Designing a minibinder against holo-[acyl-carrier-protein] synthase

Target, bacterial holo-[acyl-carrier-protein] synthase: MIEGIGIDIVEVERFKGAIERRGEGFLKRLFTDREILYARGKRRPEVHLAARFAAKVCVIKAFGSPLRFREVEILNEASGRPVVFAKALDKDFRISISITHDGGLAVAEALIERL

Starting binder, 73 residues: MLDYKGKTLEEAKKEAKEFLEIVFFTLEEKGKIPPDLEKDPEYIKLKKKIDSLSADFEEYRDIEQEIAKKLNQ

The two are predicted to dock like this:
Amino acid sequence: MIEGIGIDIVEVERFKGAIERRGEGFLKRLFTDREILYARGKRRPEVHLAARFAAKVCVIKAFGSPLRFREVEILNEASGRPVVFAKALDKDFRISISITHDGGLAVAEALIERL
Amino acid sequence: MLDYKGKTLEEAKKEAKEFLEIVFFTLEEKGKIPPDLEKDPEYIKLKKKIDSLSADFEEYRDIEQEIAKKLNQ
Repeated sequence: MIEGIGIDIVEVERFKGAIERRGEGFLKRLFTDREILYARGKRRPEVHLAARFAAKVCVIKAFGSPLRFREVEILNEASGRPVVFAKALDKDFRISISITHDGGLAVAEALIERL
Repeated sequence: MLDYKGKTLEEAKKEAKEFLEIVFFTLEEKGKIPPDLEKDPEYIKLKKKIDSLSADFEEYRDIEQEIAKKLNQ
């Protein structure tokens, strides 16, 4: 059964600037250490962080209940495919996401299925 | 102190205020509210509600849901 669907768009350079203005403490409230480490290993960390932010927003919107941003962790399989880890939801739900980036925008969608 | 989801009331308040800040940051970045989220009347109202929370878990849950709903504006 479909619990919900979410879509979100993030303008990468605007997001980067907003994070920089708020500082490292805010960044760590938004992202896990694993997410930050992954992004910083890439050529354009801002793209990867913006995409993860969009995906987190999608999951929270799709679920319709208060999930913390750090409780929705976006990691990558060896193939490069993004996967979601949300420990509080793993028992009752399956979360699927898709992410793309083009033209300075990161776009994400999420589907939440009740098990 | 009251243990909500394995947390003290003060820890729960701190986390709720962090969630509020990030949600309104999201709204600001999407142009849904004017810049300077800390001046937004709804942000101020919700922050005061969080500060006034007691050990009533229903009240806490209702405020968290109200914050999450802002993402659908």

The target site has a nonpolar surface that includes Phe15, Phe26, Leu30, Phe53, Val57, Ile60 and Phe69. Arg14, Arg21, Arg22 and Arg29 lie nearby, as does a loop from Gly64 to Arg68. The binder meets it with helices 1 and 3. All structures and binding outcomes here are computed predictions, not experimental measurements.

Each variant is compared with the parent sequence, the best binder so far, which changes only when a variant improves on it.

Problem. Binder Leu71, in helix 3, rests against target Ile60. If you mutate leucine 71 to phenylalanine, what outcome for binding do you anticipate?

Solution. A predicted decline. Phe71 reaches target Val57, Ile60 and Phe69, but binder Phe19 loses its contact with that same Phe69. The larger ring may disturb the neighboring packing.

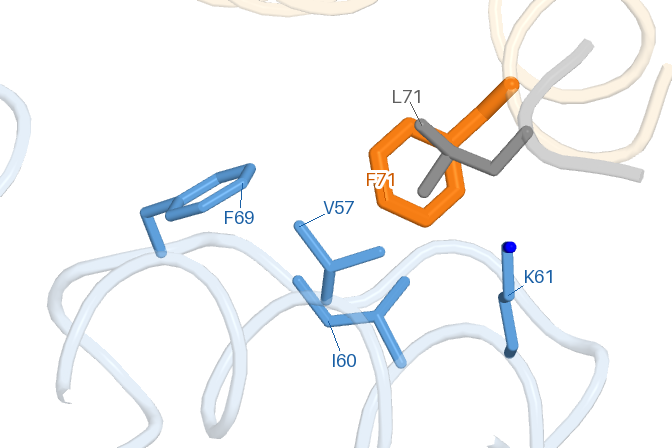
Leucine 71 to phenylalanine, with the old side chain gray, the new one orange, and target Val57, Ile60, Lys61 and Phe69 blue. Here and below, any dashes link polar atoms that lie close in one sampled model; the description keeps to bonds found in a majority of the models.

Problem. Binder Tyr60, in helix 3, hydrogen-bonds to target Arg68. Is tyrosine 60 to histidine affinity-enhancing, affinity-reducing or affinity-neutral?

Solution. Affinity-neutral, as modelled. The shorter His60 has no lasting target contact, suggesting that the hydrogen bond contributes little.

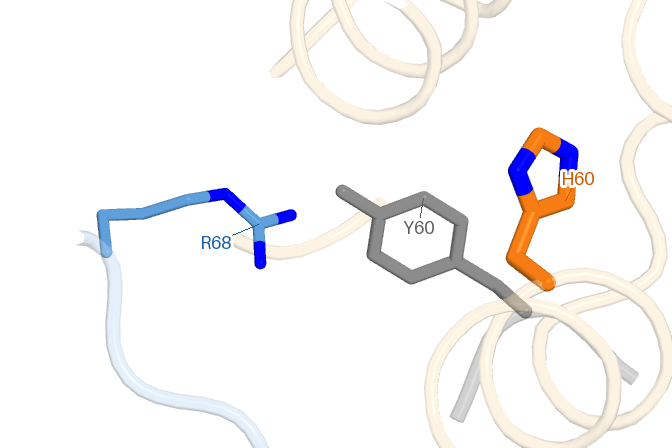
Tyrosine 60 to histidine, beside target Arg68.

Problem. Binder Ala68, in helix 3, touches target Pro66. Does the binder bind better with alanine 68 to histidine?

Solution. Yes, it is predicted to, and His68 joins the parent sequence. The ring lies along target Gly64, Ser65 and Pro66. Covering more of this loop apparently outweighs a lost salt bridge between binder Glu29 and target Arg14.

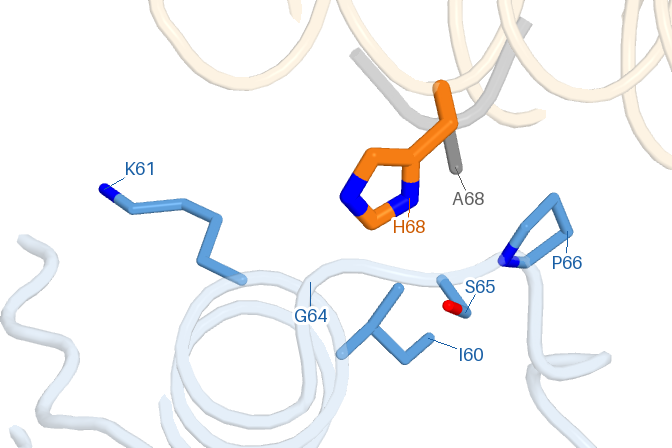
Alanine 68 to histidine, with target Gly64, Ser65 and Pro66.

Problem. Binder Phe19, in helix 1, sits against target Pro66, Arg68 and Phe69. Is binding impaired by phenylalanine 19 to alanine?

Solution. Yes, predicted binding is impaired. Ala19 reaches only target Arg68, and the salt bridges to target Arg22 rearrange. A methyl group probably cannot fill the space the ring occupies.

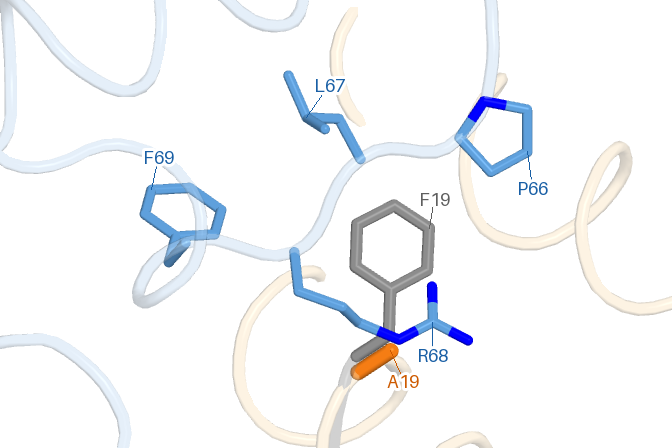
Phenylalanine 19 to alanine, with target Pro66, Arg68 and Phe69.

Problem. Binder Ile22, in helix 1, nestles among target Phe26, Arg29, Leu30 and Phe69. What's the binding verdict on isoleucine 22 to glutamine?

Solution. Indifferent: no real change is predicted. Gln22 still touches target Leu30 and Phe69 and hydrogen-bonds to the backbone of target Arg29, which may offset the reduced nonpolar contact.

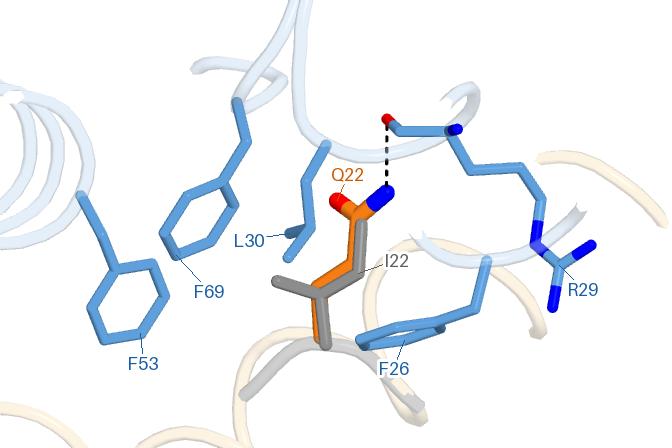
Isoleucine 22 to glutamine, among target Phe26, Arg29, Leu30 and Phe69.

Problem. Binder Glu15, in helix 1, grazes target Arg68, binder Ile22 occupies the nonpolar patch just described, and binder loop residue Glu38 forms a salt bridge with target Arg22. Does combining glutamate 15 to glutamine, isoleucine 22 to valine and glutamate 38 to leucine hurt or help?

Solution. It hurts predicted binding badly. No reliable bound arrangement emerges, so there are no new contacts to interpret. Removing acids near arginines while shrinking a nonpolar side chain may be too costly, but no single mutation can be blamed.

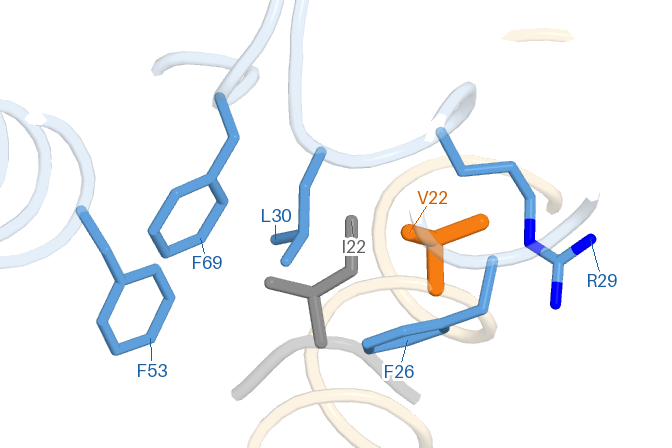
Isoleucine 22 to valine, with the variant overlaid on the parent's pose near target Phe26, Leu30 and Phe69.

Problem. Binder Asn72, in helix 3, brushes target Lys61. What would you anticipate from asparagine 72 to serine?

Solution. Essentially no change in computed binding. Ser72 makes no persistent target contact, and the original light touch probably matters little.

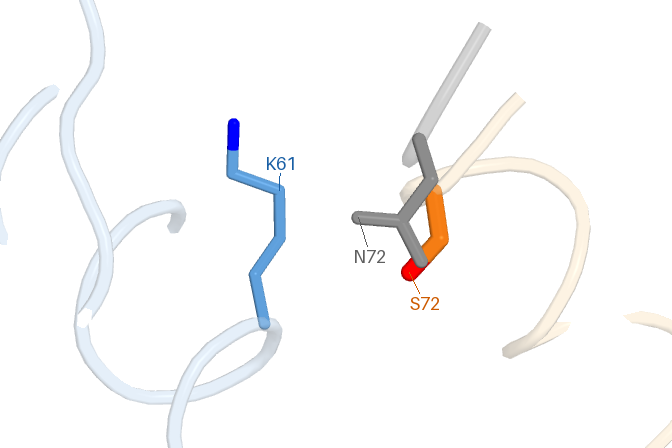
Asparagine 72 to serine, near target Lys61.

Problem. Binder Leu71 now lies against target Ile60 and Lys61. How would you categorise leucine 71 to proline: enhancing, reducing or neutral for affinity?

Solution. Strongly affinity-reducing in the prediction, and the binder cannot be placed with confidence. Proline lacks the backbone hydrogen-bond donor a helix needs, so it may distort the end of helix 3 besides removing leucine's contacts.

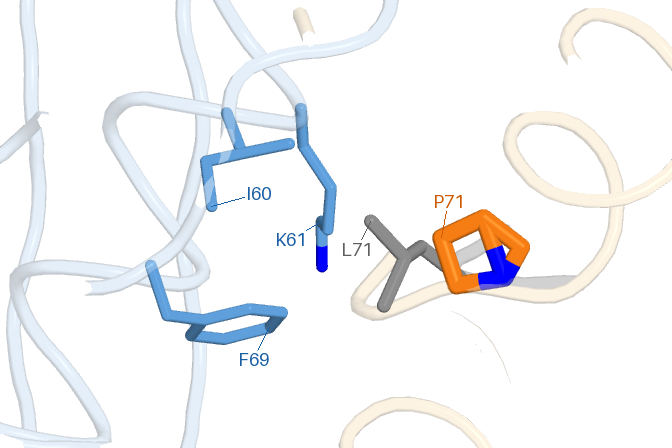
Leucine 71 to proline, overlaid on the parent's pose beside target Ile60, Lys61 and Phe69.

Problem. Binder Glu15 only skims target Arg68. Is binding better with glutamate 15 to aspartate?

Solution. No, it is predicted to be about the same, although Asp15 forms a salt bridge with target Arg68. Either acid may complement that positive charge adequately.

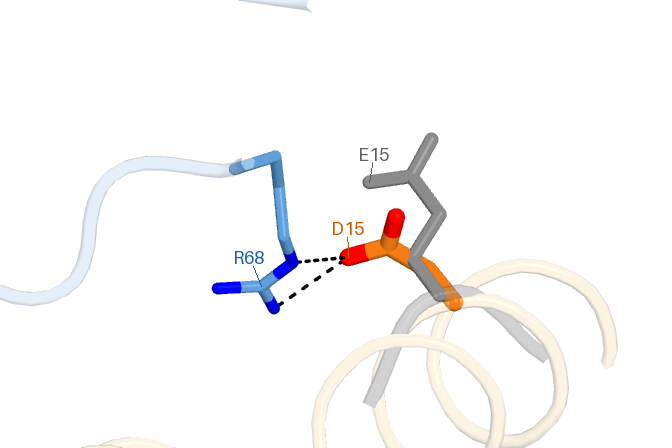
Glutamate 15 to aspartate, beside target Arg68.

Problem. Binder Ile22 touches target Phe26, Arg29, Leu30 and Phe69. Binder Glu29, also in helix 1, has a backbone hydrogen bond to target Arg14, while binder loop residue Pro35 has no regular partner. What's the verdict on isoleucine 22 to leucine, glutamate 29 to valine and proline 35 to aspartate together: is binding impaired?

Solution. Not at all; predicted binding is enhanced, and all three enter the parent sequence. Leu22 keeps the same partners, Val29 retains the backbone bond and adds target Phe15, and Asp35 lies against target Arg21 in a salt bridge. Added nonpolar contact and charge pairing may both help, but their shares cannot be separated.

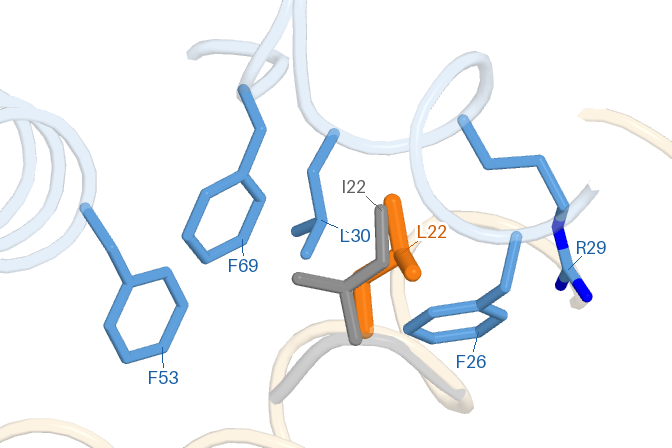
Isoleucine 22 to leucine, among target Phe26, Arg29, Leu30 and Phe69.

Problem. Binder Leu22 and Val29 sit as just described, and binder Glu64, in helix 3, touches target Pro66 and pairs with target Arg68. What's the binding verdict on combining leucine 22 to isoleucine, valine 29 to serine and glutamate 64 to serine?

Solution. Indifferent, with no real change expected. Ile22 loses target Arg29, Ser29 makes only glancing contacts, and Ser64 keeps target Pro66 without the salt bridge. Binder Glu18 switches from target Arg29 to Arg68, possibly compensating.

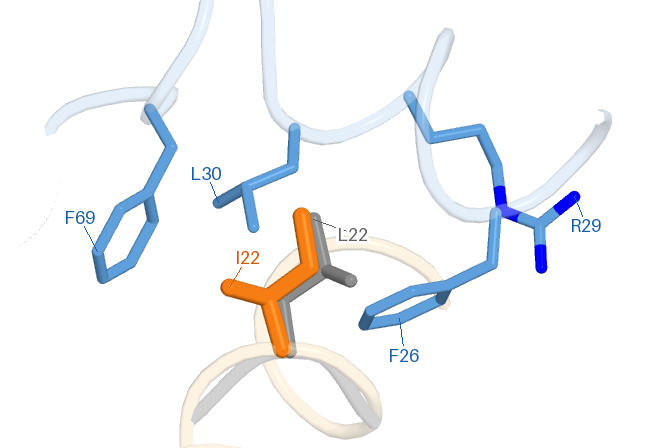
Leucine 22 to isoleucine, with target Phe26, Arg29, Leu30 and Phe69.

Problem. Binder Leu71 still leans on target Ile60 and Lys61. Does leucine 71 to glutamate hurt or help?

Solution. It hurts greatly, by prediction. Glu71 holds no stable target contact despite the nearby lysine, and binder Phe19 loses target Pro66. A carboxylate is probably a poor partner for the target's nonpolar Ile60.

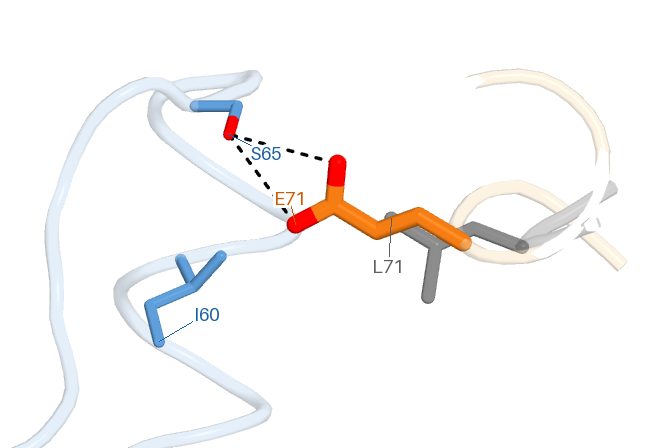
Leucine 71 to glutamate, with the old binder overlaid on the new pose near target Ile60 and Ser65.

Problem. Binder Thr26, in helix 1, contacts target Phe53 and Val57. If you try threonine 26 to valine, what outcome do you anticipate?

Solution. A predicted improvement, and Val26 is carried forward. It keeps both partners and adds target Phe69, while binder Val29 gains target Phe53. Replacing a hydroxyl with a methyl preserves the branched shape and likely suits these oily surroundings better.

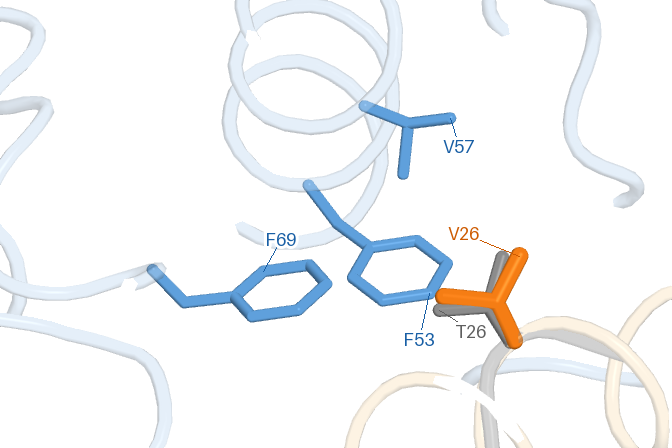
Threonine 26 to valine, with target Phe53, Val57 and Phe69.

Problem. Binder Glu64 touches target Pro66 and forms a salt bridge with target Arg68. Is glutamate 64 to serine, on its own, affinity-enhancing, affinity-reducing or affinity-neutral?

Solution. Sharply affinity-reducing, as computed. Ser64 loses the bridge and scarcely reaches target Pro66. Binder Glu18 again leaves target Arg29, but this time gains no bridge to Arg68. That may explain why the mutation is tolerated in the earlier combination, though the sequences also differ elsewhere.

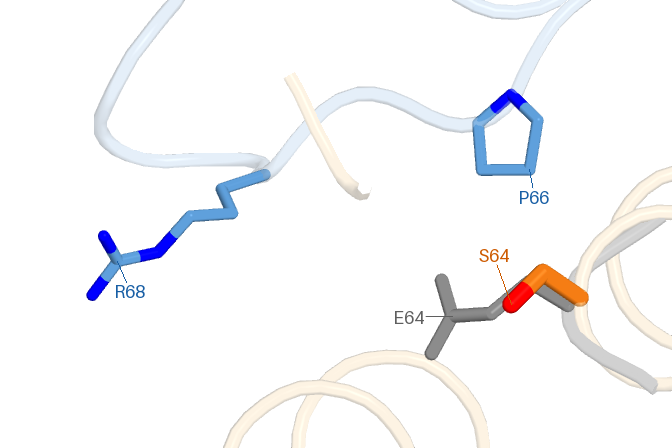
Glutamate 64 to serine, beside target Pro66 and Arg68.

Problem. Binder Glu59, in helix 3, has no consistent contact with the target. Does the binder bind better with glutamate 59 to aspartate?

Solution. No, predicted binding is worse. Asp59 also stays off the target, while binder Asp35 loses target Arg21 and binder Glu28 loses its backbone bond to target Arg14. Aspartate's weaker preference for helices could act indirectly, but local contacts offer no explanation.

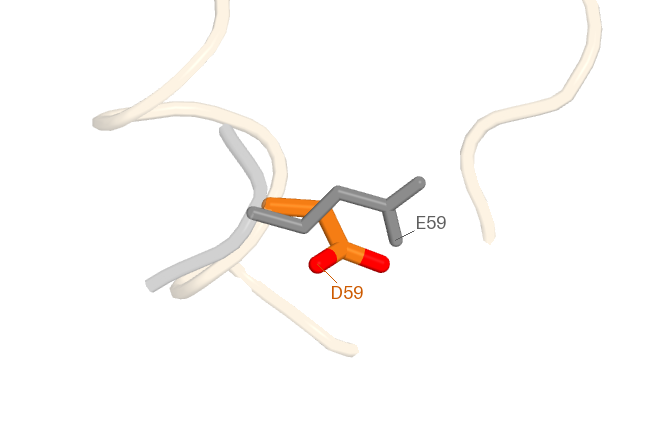
Glutamate 59 to aspartate, with no target residue close enough to draw.

Problem. In the current parent sequence, binder Glu15 forms a salt bridge with target Arg68. Is binding impaired by glutamate 15 to tyrosine?

Solution. Yes, modelled binding is impaired. Tyr15 lies against target Arg68 without the charge pairing, and binder Phe19 loses target Phe69. Since aspartate is tolerated here, negative charge seems more useful than bulk.

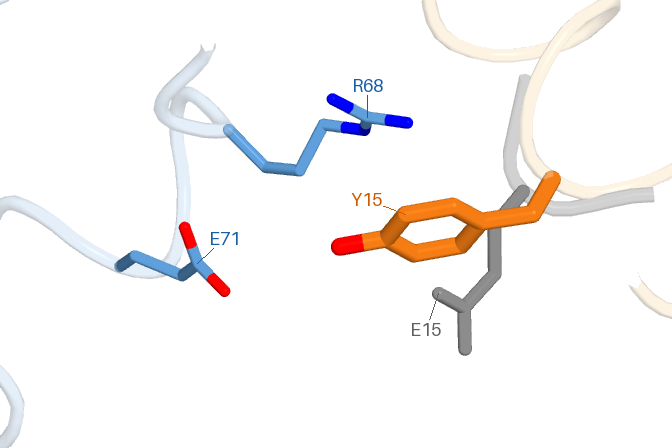
Glutamate 15 to tyrosine, near target Arg68 and Glu71.

Problem. Binder Ser52, in helix 2, has no regular target partner. What's the binding verdict on serine 52 to alanine?

Solution. Unfavorable: weaker binding is predicted. Ala52 has no partner either, and the contacts do not explain the result.

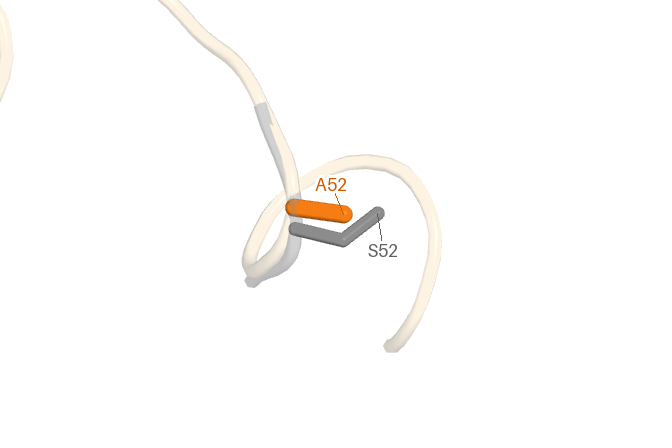
Serine 52 to alanine, with no target residue within drawing range.

Problem. Binder Glu15 pairs with target Arg68, binder Asp35 pairs with target Arg14 and Arg21, and binder His68 covers target Ile60, Gly64, Ser65 and Pro66. Do glutamate 15 to valine, aspartate 35 to glutamine and histidine 68 to isoleucine together hurt or help?

Solution. They hurt predicted binding severely. Val15 disengages, Gln35 touches target Arg21 but forms no salt bridge, and Ile68 retains only target Ser65 and Pro66. Lost charge pairing and reduced coverage plausibly add up, though no individual effect is isolated.

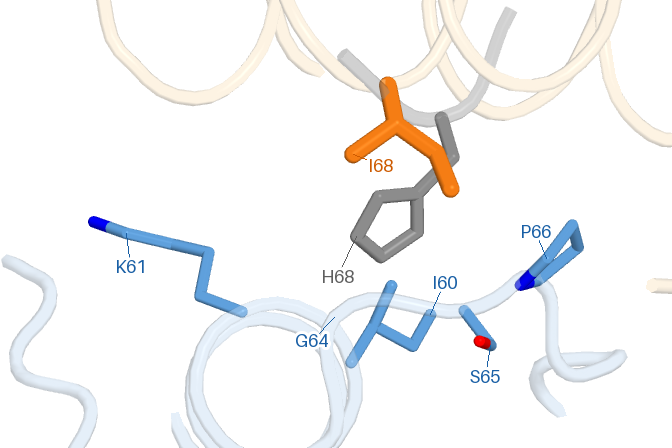
Histidine 68 to isoleucine, with target Ile60, Gly64, Ser65 and Pro66.

Problem. Binder Lys70, in helix 3, makes no sustained target contact. What outcome do you anticipate for lysine 70 to glutamine?

Solution. A decline in predicted binding. Gln70 does not engage the target either, so the contacts leave the cause open.

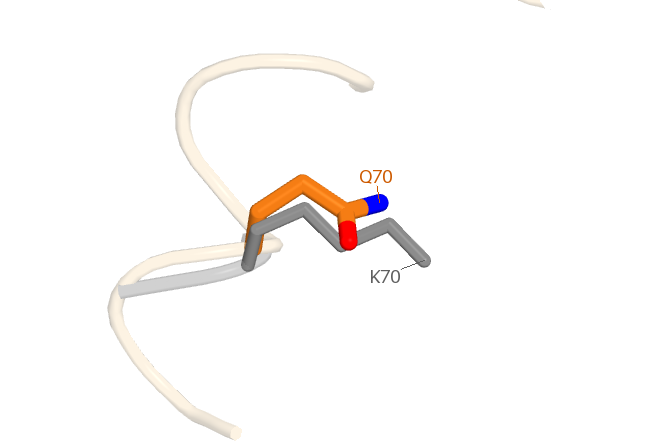
Lysine 70 to glutamine, with no target residue near enough to show.

The best design carries isoleucine 22 to leucine, threonine 26 to valine, glutamate 29 to valine, proline 35 to aspartate and alanine 68 to histidine. It is predicted to bind far better than the starting binder, with a confidently modelled interface.

Final binder: MLDYKGKTLEEAKKEAKEFLELVFFVLEVKGKIPDDLEKDPEYIKLKKKIDSLSADFEEYRDIEQEIHKKLNQ

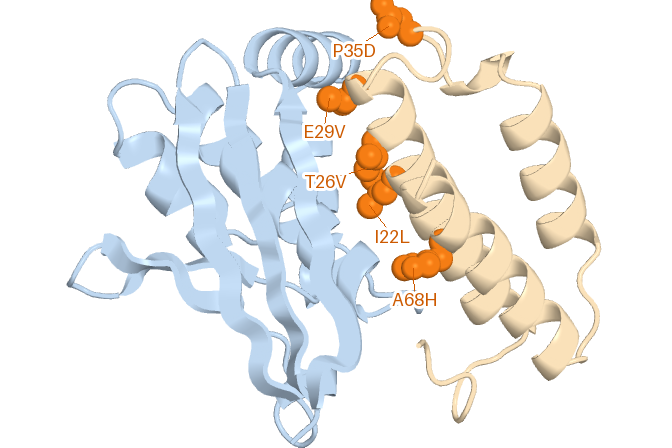
The final complex, with the target pale blue, the binder pale orange and the side chains that differ from the start as orange spheres.

The predictions favor a nonpolar face on binder helix 1, made of Phe19, Leu22, Phe25, Val26 and Val29, set against the target's phenylalanine-rich surface. Position 19 prefers its ring to alanine, position 26 prefers valine to threonine, and position 22 is more forgiving. On binder helix 3, they favor histidine at 68 along the target loop and leucine at 71 against target Ile60.

Around this core, they favor acids facing arginines: binder Glu15 and Glu64 toward target Arg68 and, on evidence from combined mutations only, binder Asp35 toward target Arg14 and Arg21. Binder Phe25 makes broad contact and binder Lys30 pairs with target Asp8, but neither is tested by mutation.

The predictions argue against phenylalanine, proline or glutamate at binder position 71, tyrosine at 15, and removing the acid at 64 without compensation. They also counsel care away from the interface, where even mild mutations at binder positions 52, 59 and 70 weaken computed binding.